Client: The target is an outer membrane efflux protein from Desulfobacterales: MWIFDTFFSRKQVLIPISQSHRSLNRQVCGETKQAFFNAKSSWERIPVAKAAVGQAGESLRIVKNRYDRGLFTITDLLDAEVAVQQSMMNHLKSLHDYKAAATRLSLAAGSMDKI

The starting minibinder is: DELAEEMRELARMAAEIEERVEKAVEEGDEEELKSSLEDLLKASKKQLKLIKKLAEEGDPDELAPVIHYVEAFSEIKREIARLAQKRLKRKQ

Predicted starting complex, target first:
Amino acid sequence: MWIFDTFFSRKQVLIPISQSHRSLNRQVCGETKQAFFNAKSSWERIPVAKAAVGQAGESLRIVKNRYDRGLFTITDLLDAEVAVQQSMMNHLKSLHDYKAAATRLSLAAGSMDKI
Amino acid sequence: DELAEEMRELARMAAEIEERVEKAVEEGDEEELKSSLEDLLKASKKQLKLIKKLAEEGDPDELAPVIHYVEAFSEIKREIARLAQKRLKRKQ
Repeated sequence: MWIFDTFFSRKQVLIPISQSHRSLNRQVCGETKQAFFNAKSSWERIPVAKAAVGQAGESLRIVKNRYDRGLFTITDLLDAEVAVQQSMMNHLKSLHDYKAAATRLSLAAGSMDKI
Repeated sequence: DELAEEMRELARMAAEIEERVEKAVEEGDEEELKSSLEDLLKASKKQLKLIKKLAEEGDPDELAPVIHYVEAFSEIKREIARLAQKRLKRKQ
């Protein structure tokens, strides 16, 4: 009975395993769909973030020129520099987020293929 | 790695510069305020070059080791800008 309980704790797990098998398949399908949405969203943010870097960089160039001519203050220059640095960080983050999302999607799709 | 160490050192320098700016503003030391801001701009140019290099040539996976230091530096620059602007308003 106790040995049987150990093995039929596994057999009782088989009844949940049969139900868990269906739940696992549904869970893997849901996870793959979520991974698709995350990868797509991440991909779409990259060009937006890159364009923001270009805009901030052009603004910094203009502000720096006016600062050098005494027309803008050090505060104006520092604000423009922070905007450039923040935009560059957002762009780098968007590249990193996409790579992570693409990896998660690849793993999720591989799990679907093996089921 | 080497890039993360460079970014960490720049963030440290920025934090030290922020303390100098705070003291200069409190004491009304215009020469030290100018000197501190010039040192910040030099450190900021170095950081921008490193970030640009990472964005153009680097592996996005290298971002994780440096992200904390770059964010800290940017926060310090925002605080220094507030301190400098606050000083200008008091003079007006």

Consultant: All structures and changes in binding here are computed, not measured.

Client: Round one changes the binder's serine 44 to proline and alanine 81 to valine. What happens?

Consultant: The result is a much poorer predicted binder. In the starting design, Ser44 in helix 2 hydrogen-bonds to the target's Glu81 and Gln85, while Ala81 in helix 3 grazes its Leu78 and Asp79. The variant has no reliable placement. Proline could disrupt the helix, but its effect cannot be separated from valine's.

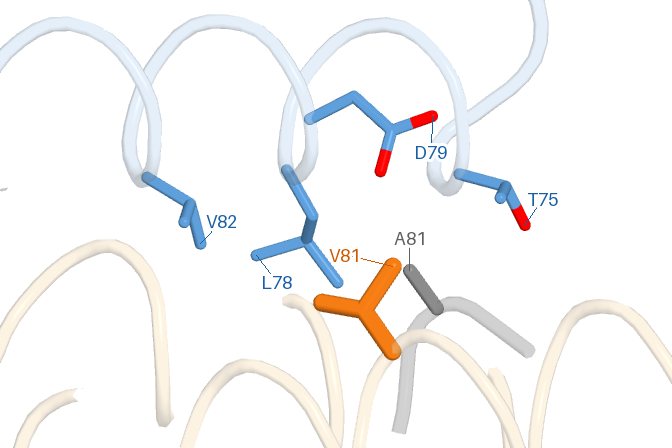
Alanine 81 to valine near target Leu78 and Asp79, with old side chains gray, new ones orange and target residues blue. The close-ups each come from a single predicted structure, whose polar contacts are dashed; a bond that most other predictions lack is treated as absent in the text.

Client: What about alanine 81 to phenylalanine?

Consultant: That is a poorer predicted binder, and its position on the target is uncertain. A rigid aromatic ring may not fit the space beside the target's Leu78 and Asp79.

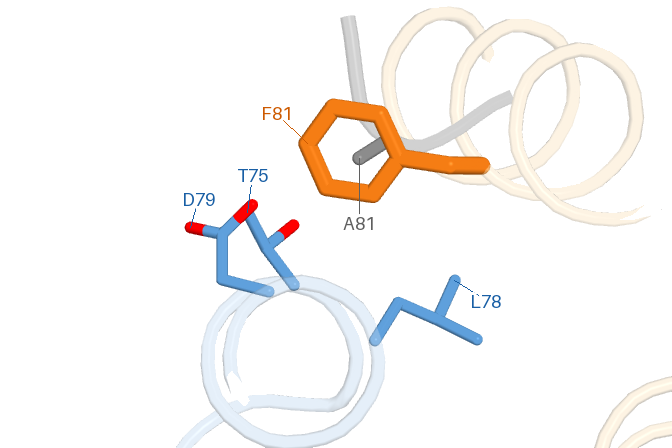
Alanine 81 to phenylalanine near target Thr75, Leu78 and Asp79.

Client: And leucine 41 to alanine with serine 44 to glycine?

Consultant: Together they give a much poorer predicted binder, with no dependable pose. Shortening both side chains probably costs Leu41's hydrophobic contact with target Leu77 and Ser44's hydrogen bonds, which may be too much for this design to lose at once.

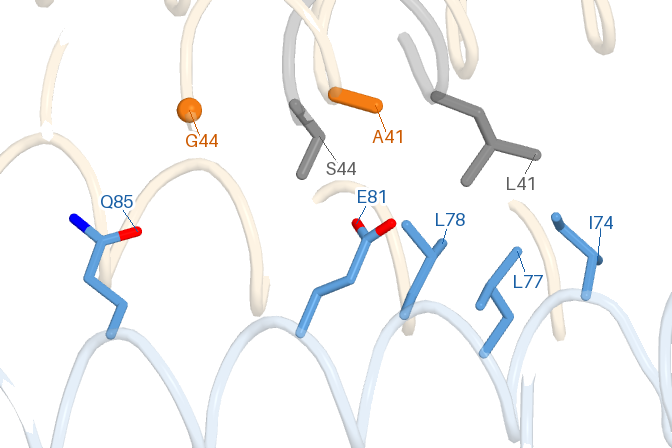
Leucine 41 to alanine and serine 44 to glycine near target Leu77, Glu81 and Gln85.

Client: How do leucine 48 to methionine and alanine 81 to methionine fare?

Consultant: Predicted binding is about the same. In helix 2, Leu48 lies against the target's Gln85 and Met88, whereas Met48 meets its Glu81, Val84 and Met88. The binder's Met81 reaches target Leu78, Asp79 and Val82. These flexible chains seem to be accommodated without net benefit, so the starting design remains the current lead.

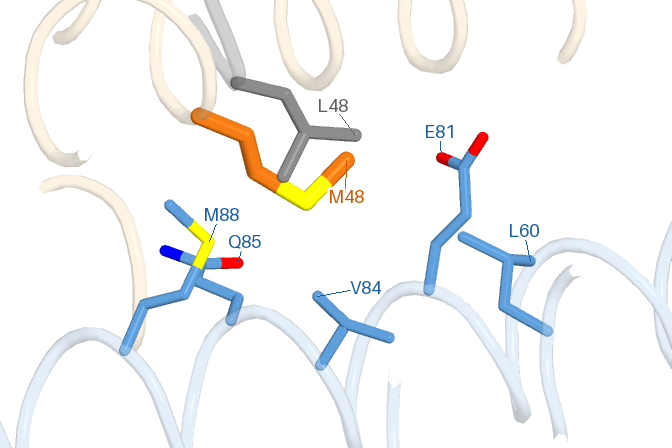
Leucine 48 to methionine near target Glu81, Val84, Gln85 and Met88.

Client: Next come serine 44 to asparagine, lysine 45 to aspartate and leucine 88 to glutamine.

Consultant: This variant is a poorer predicted binder and cannot be placed with confidence. Of the original residues, only Ser44 has firm contacts; Lys45 has no consistent partner, and Leu88 just brushes target Thr75. Asparagine may miss serine's hydrogen bonds, or aspartate may repel target Glu81.

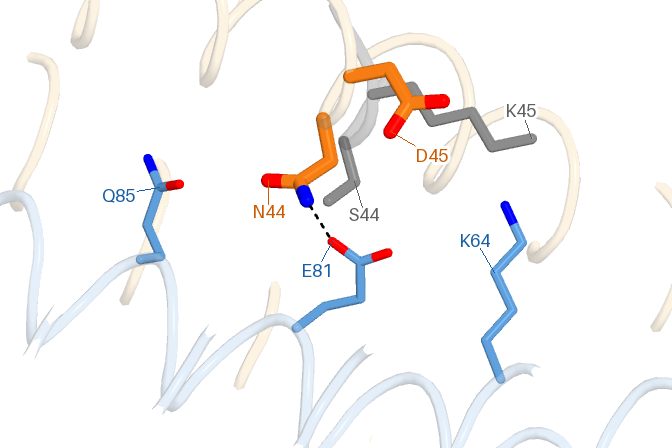
Serine 44 to asparagine and lysine 45 to aspartate near target Lys64, Glu81 and Gln85.

Client: What do lysine 77 to arginine and glutamine 85 to arginine do?

Consultant: The variant is neither a better nor a poorer predicted binder. In helix 3, Arg77 preserves lysine's salt bridge to target Glu81 and hydrogen bond to target Gln85. The binder's Gln85 only skims target Thr75, while Arg85 rests against it and pairs with Asp79. The contacts don't explain why this brings no gain, and neither substitution is kept.

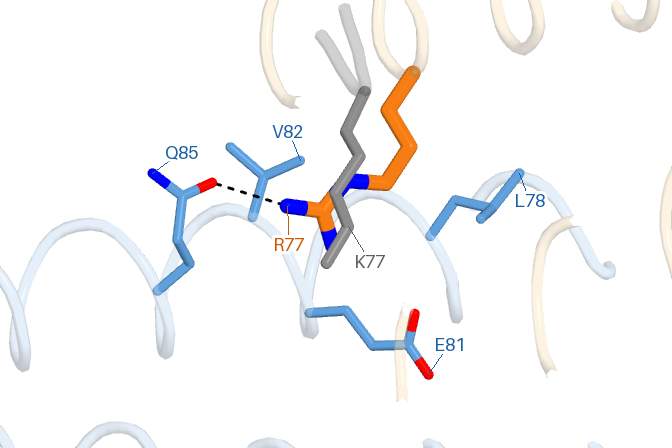
Lysine 77 to arginine near target Leu78, Glu81, Val82 and Gln85.

Client: And serine 74 to aspartate with leucine 88 to phenylalanine?

Consultant: They make a poorer predicted binder, with an unresolved pose. The binder's Ser74 and Leu88 have only glancing contact with target Gln85 and Thr75, respectively. Burying aspartate's charge could be costly, but phenylalanine may also contribute.

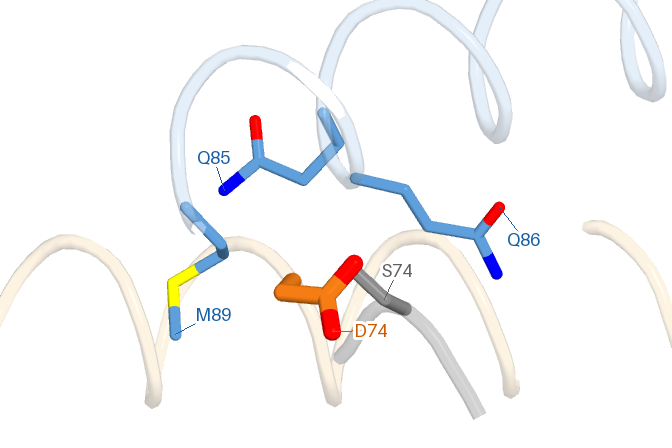
Serine 74 to aspartate near target Gln85, Gln86 and Met89.

Client: How about leucine 41 to glutamate?

Consultant: It is a poorer predicted binder, lacking a trustworthy placement. A negative charge probably suits neither the hydrophobic target Leu77, which Leu41 touches, nor the nearby acidic Glu81.

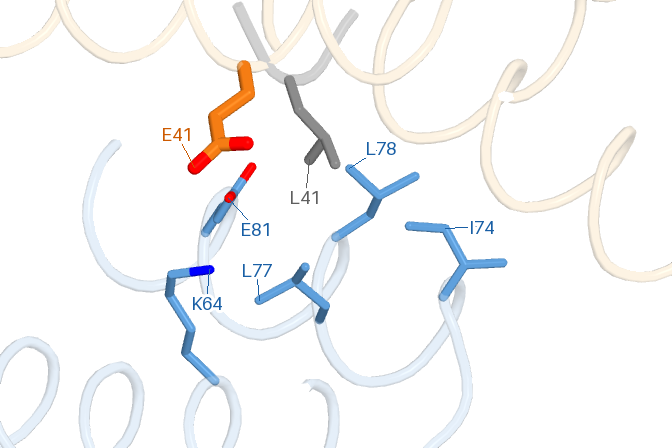
Leucine 41 to glutamate near target Ile74, Leu77, Leu78 and Glu81.

Client: What does alanine 81 to isoleucine give?

Consultant: A better predicted binder, which becomes the current lead. Ile81 nestles against the target's Leu78 and Asp79, which alanine hardly reaches. Helix 2 also gains contact: Leu41 with target Leu78, Ile51 with Met89, and Lys52 with Met88. Isoleucine's compact, branched shape may fill this space better than phenylalanine's ring or methionine's longer chain.

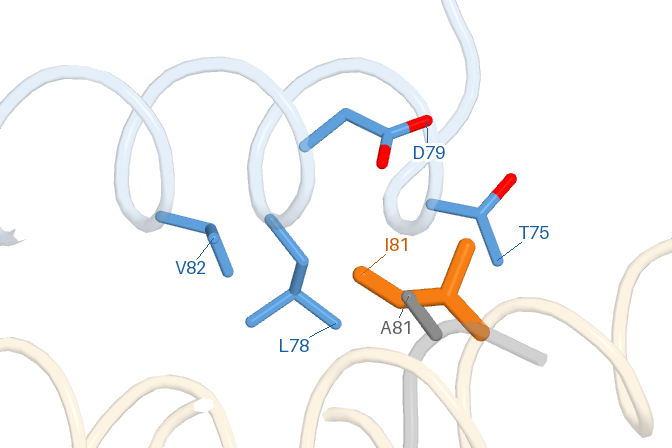
Alanine 81 to isoleucine near target Thr75, Leu78, Asp79 and Val82.

Client: On that lead, what about serine 44 to glycine with glutamine 85 to arginine?

Consultant: The pair yields a better predicted binder, and both carry forward. Gly44 gives up serine's hydrogen bond to target Glu81, which now forms a salt bridge with the binder's Lys77. Where glutamine hydrogen-bonds to target Asp79, Arg85 bridges both Asp76 and Asp79 and hydrogen-bonds to Thr75. Arginine suits that acidic patch, but neither substitution is isolated, and both appear earlier without a gain, so context seems to matter.

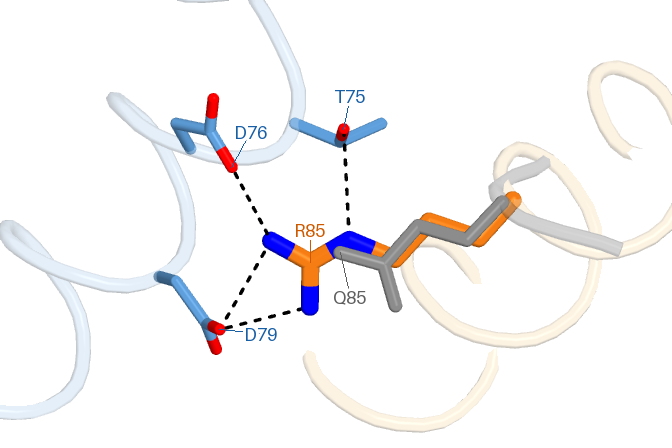
Glutamine 85 to arginine near target Thr75, Asp76 and Asp79.

Client: Then lysine 45 to proline, leucine 54 to tyrosine and arginine 85 to lysine?

Consultant: These leave a poorer predicted binder. Lys85 keeps the salt bridge to target Asp79, but loses the one to Asp76 and the hydrogen bond to Thr75. Tyr54 scarcely meets target Leu92, which leucine lies against. Pro45, like lysine, only brushes target Glu81, but may strain helix 2. Any of these could matter.

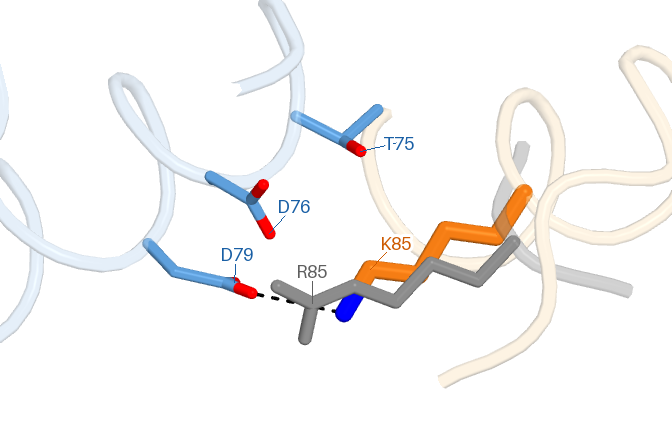
Arginine 85 to lysine near target Thr75, Asp76 and Asp79.

Client: What follows from leucine 37 to tryptophan, leucine 41 to tyrosine and isoleucine 81 to methionine?

Consultant: The design becomes a much poorer predicted binder, with no convincing pose. In the current lead, all three residues converge on target Leu78, and both leucines also touch Ile74. Large rings may overcrowd this cluster, and isoleucine's fit is given up too.

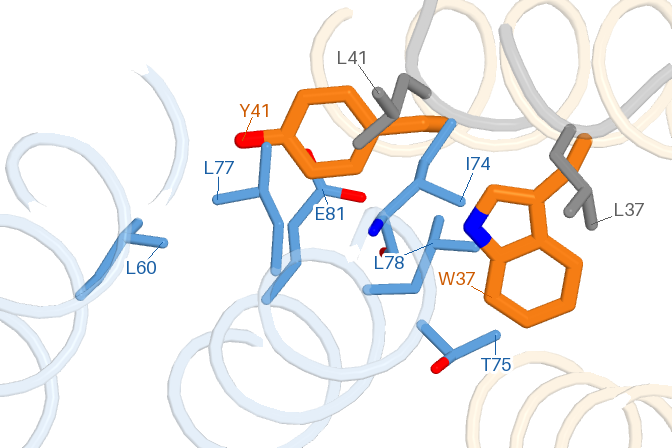
Leucine 41 to tyrosine and leucine 37 to tryptophan near target Ile74, Leu77 and Leu78, with the variant overlaid on the earlier design's pose.

Client: And leucine 48 to methionine with leucine 88 to tyrosine?

Consultant: Predicted binding is essentially unchanged. Met48 keeps leucine's contacts with target Val84 and Gln85 and adds Glu81 and Met88. Tyr88 reaches target Thr75, where leucine has no lasting contact. However, the binder's Lys52 and Ala55 lose touch with target Met88 and Leu92, respectively, perhaps offsetting the gains. The current lead stays.

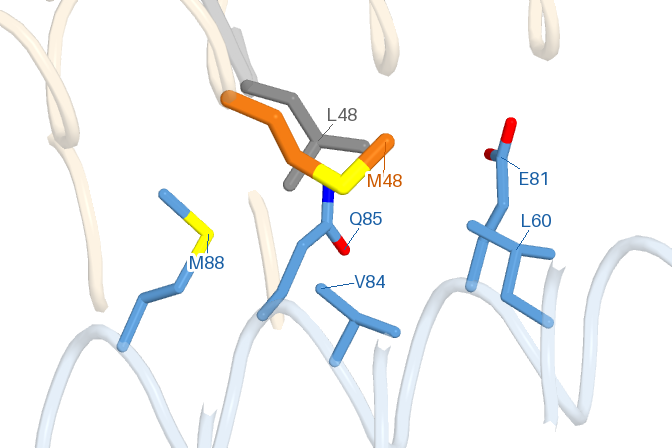
Leucine 48 to methionine near target Glu81, Val84, Gln85 and Met88.

Client: How does leucine 54 to isoleucine do?

Consultant: It is a comparable predicted binder and is not adopted. Both side chains sit against target Leu92, so this helix 2 position appears to accept either branched hydrophobic shape.

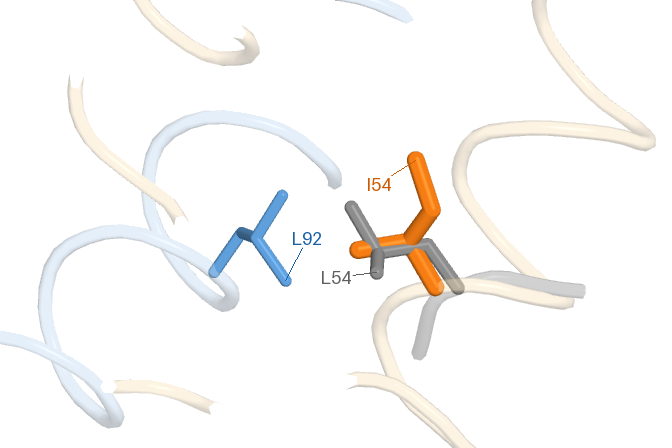
Leucine 54 to isoleucine near target Leu92.

Client: What about glycine 44 to methionine, glutamate 71 to methionine and isoleucine 81 to lysine?

Consultant: That combination is a much poorer predicted binder, and its placement is unclear. Met71 cannot retain glutamate's salt bridge to target Lys93. Met44 adds bulk near target Glu81, and Lys81 puts a charge where isoleucine meets target Leu78. Crowding or charge burial is plausible, but unproven.

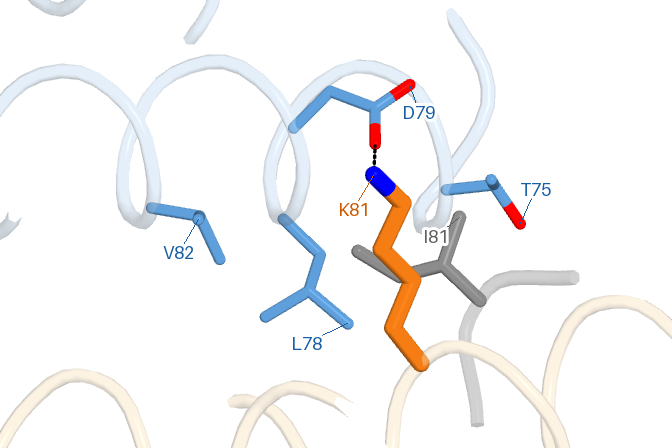
Isoleucine 81 to lysine near target Thr75, Leu78, Asp79 and Val82.

Client: And leucine 37 to valine, phenylalanine 73 to tyrosine and lysine 77 to tyrosine?

Consultant: Here too the result is a much poorer predicted binder. Val37 still touches target Ile74 and Leu78, and Tyr73 still touches target Gln85. Tyr77 lies against target Glu81 but cannot form lysine's salt bridge, while the binder's Leu40 and Leu41 lose target Leu78. The missing charge pair and looser hydrophobic cluster may both contribute.

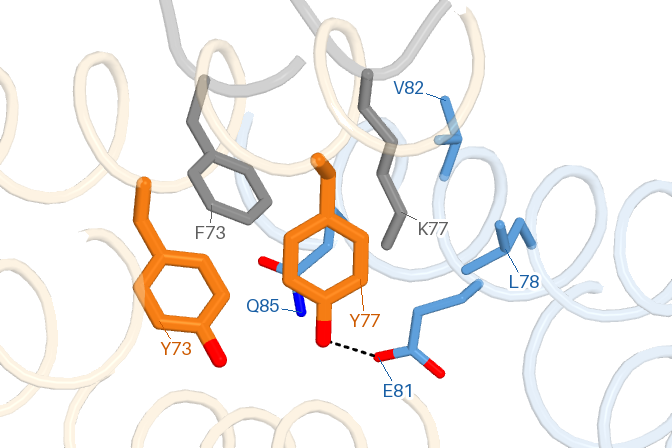
Lysine 77 to tyrosine and phenylalanine 73 to tyrosine near target Leu78, Glu81, Val82 and Gln85.

Client: Now take lysine 46 to arginine, alanine 55 to isoleucine and glutamate 71 to lysine.

Consultant: They produce a better predicted binder, which takes over as the current lead. In helix 2, Ile55 spans the target's Met88 and Leu92, whereas alanine reaches only Leu92. Position 46 has no persistent contact either way, and Lys71 gives up the salt bridge to target Lys93. Fuller hydrophobic packing is a likely explanation, though Ile55 is not tested alone.

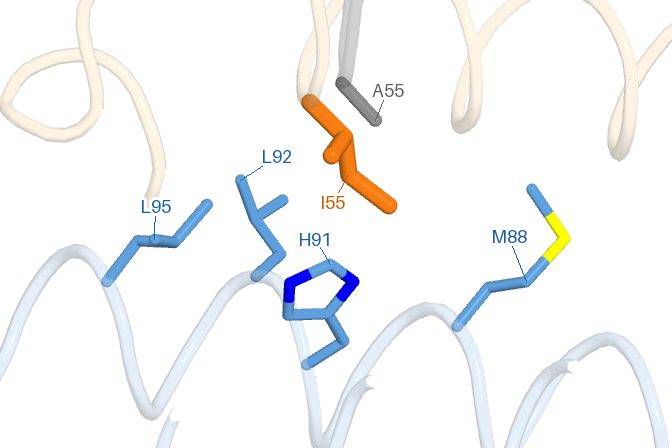
Alanine 55 to isoleucine near target Met88, His91, Leu92 and Leu95.

Client: What of leucine 37 to glutamine, leucine 40 to glutamine and arginine 78 to asparagine?

Consultant: A much poorer predicted binder results, with no settled pose. Both leucines cover target Leu78, and Leu37 also meets Ile74, so polar glutamines probably match this patch badly. The binder's Arg78 only skirts target Val82 and Gln86, but its replacement could still matter.

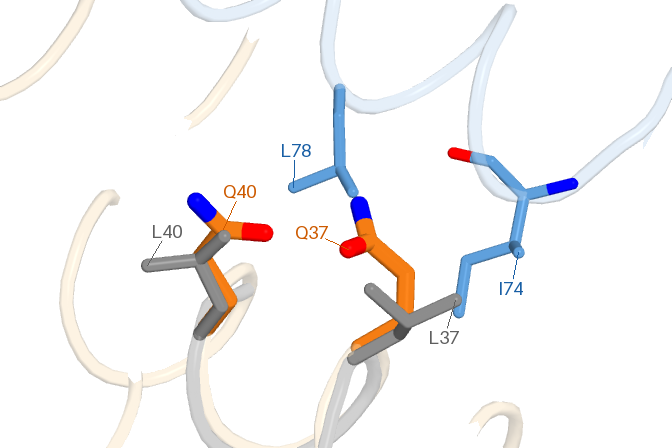
Leucine 37 to glutamine and leucine 40 to glutamine near target Ile74 and Leu78, with the variant overlaid on the earlier design's pose.

Client: And leucine 41 to alanine alone?

Consultant: It is about as good a predicted binder, so the current lead stands. Ala41 keeps target Leu77 but loses Ile74 and Leu78. The binder's Arg85 loses its bridge to target Asp76, while its Glu38 gains a hydrogen bond to target Tyr67. Ala41 with Gly44 fares far worse in the starting design, so the substitutions kept since may compensate.

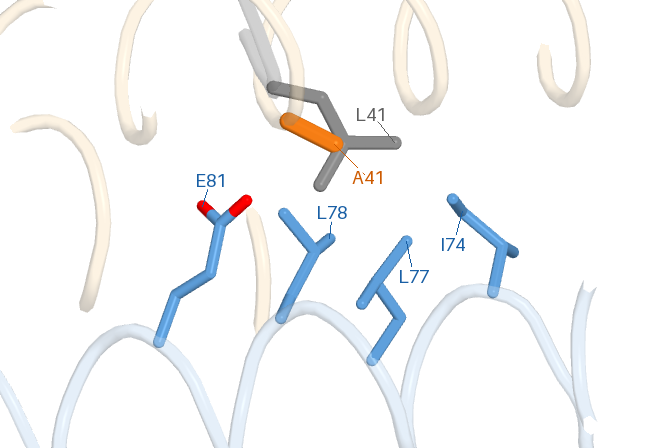
Leucine 41 to alanine near target Ile74, Leu77, Leu78 and Glu81.

Client: Which design is best overall?

Consultant: The lead from round seventeen is a much better predicted binder than the start, with a confidently modelled interface. It carries Gly44, Arg46, Ile55, Lys71, Ile81 and Arg85: DELAEEMRELARMAAEIEERVEKAVEEGDEEELKSSLEDLLKAGKRQLKLIKKLIEEGDPDELAPVIHYVKAFSEIKREIIRLARKRLKRKQ

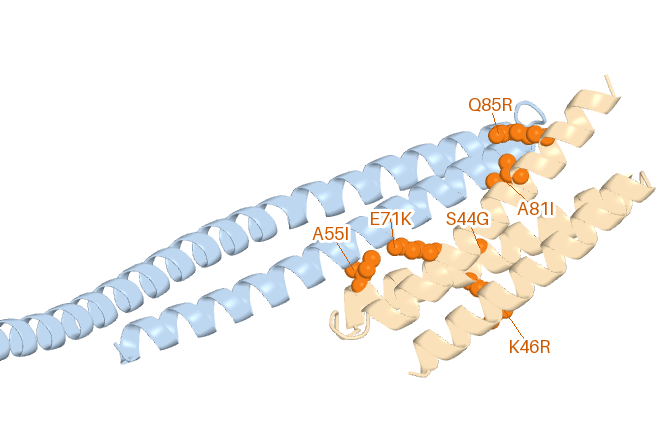
The final complex, with the target pale blue, the binder pale orange and side chains that differ from the start as orange spheres.

Client: So what does this target want from a binder?

Consultant: The predictions favor aliphatic side chains over two hydrophobic patches. The binder's Leu37, Leu40, Leu41 and Ile81 gather around the target's Ile74, Leu77 and Leu78, with isoleucine at 81 the only gain traced to a single substitution. The binder's Ile51, Leu54, Ile55 and Leu63 cover the target's Met88, Met89 and Leu92. Between the patches, position 48 takes leucine or methionine.

They also favor complementary charges: binder Lys77 or Arg77 against target Glu81, and binder Arg85 against target Asp76 and Asp79. The binder's loop residues Asp59 and Asp61 pair with target Lys99, though no round varies them.

They disfavor phenylalanine at binder position 81 and glutamate at 41. Less certainly, since these come in combinations, they argue against helix prolines, larger residues at 44, tyrosine at 77, and large rings or polar side chains in the cluster around target Leu78.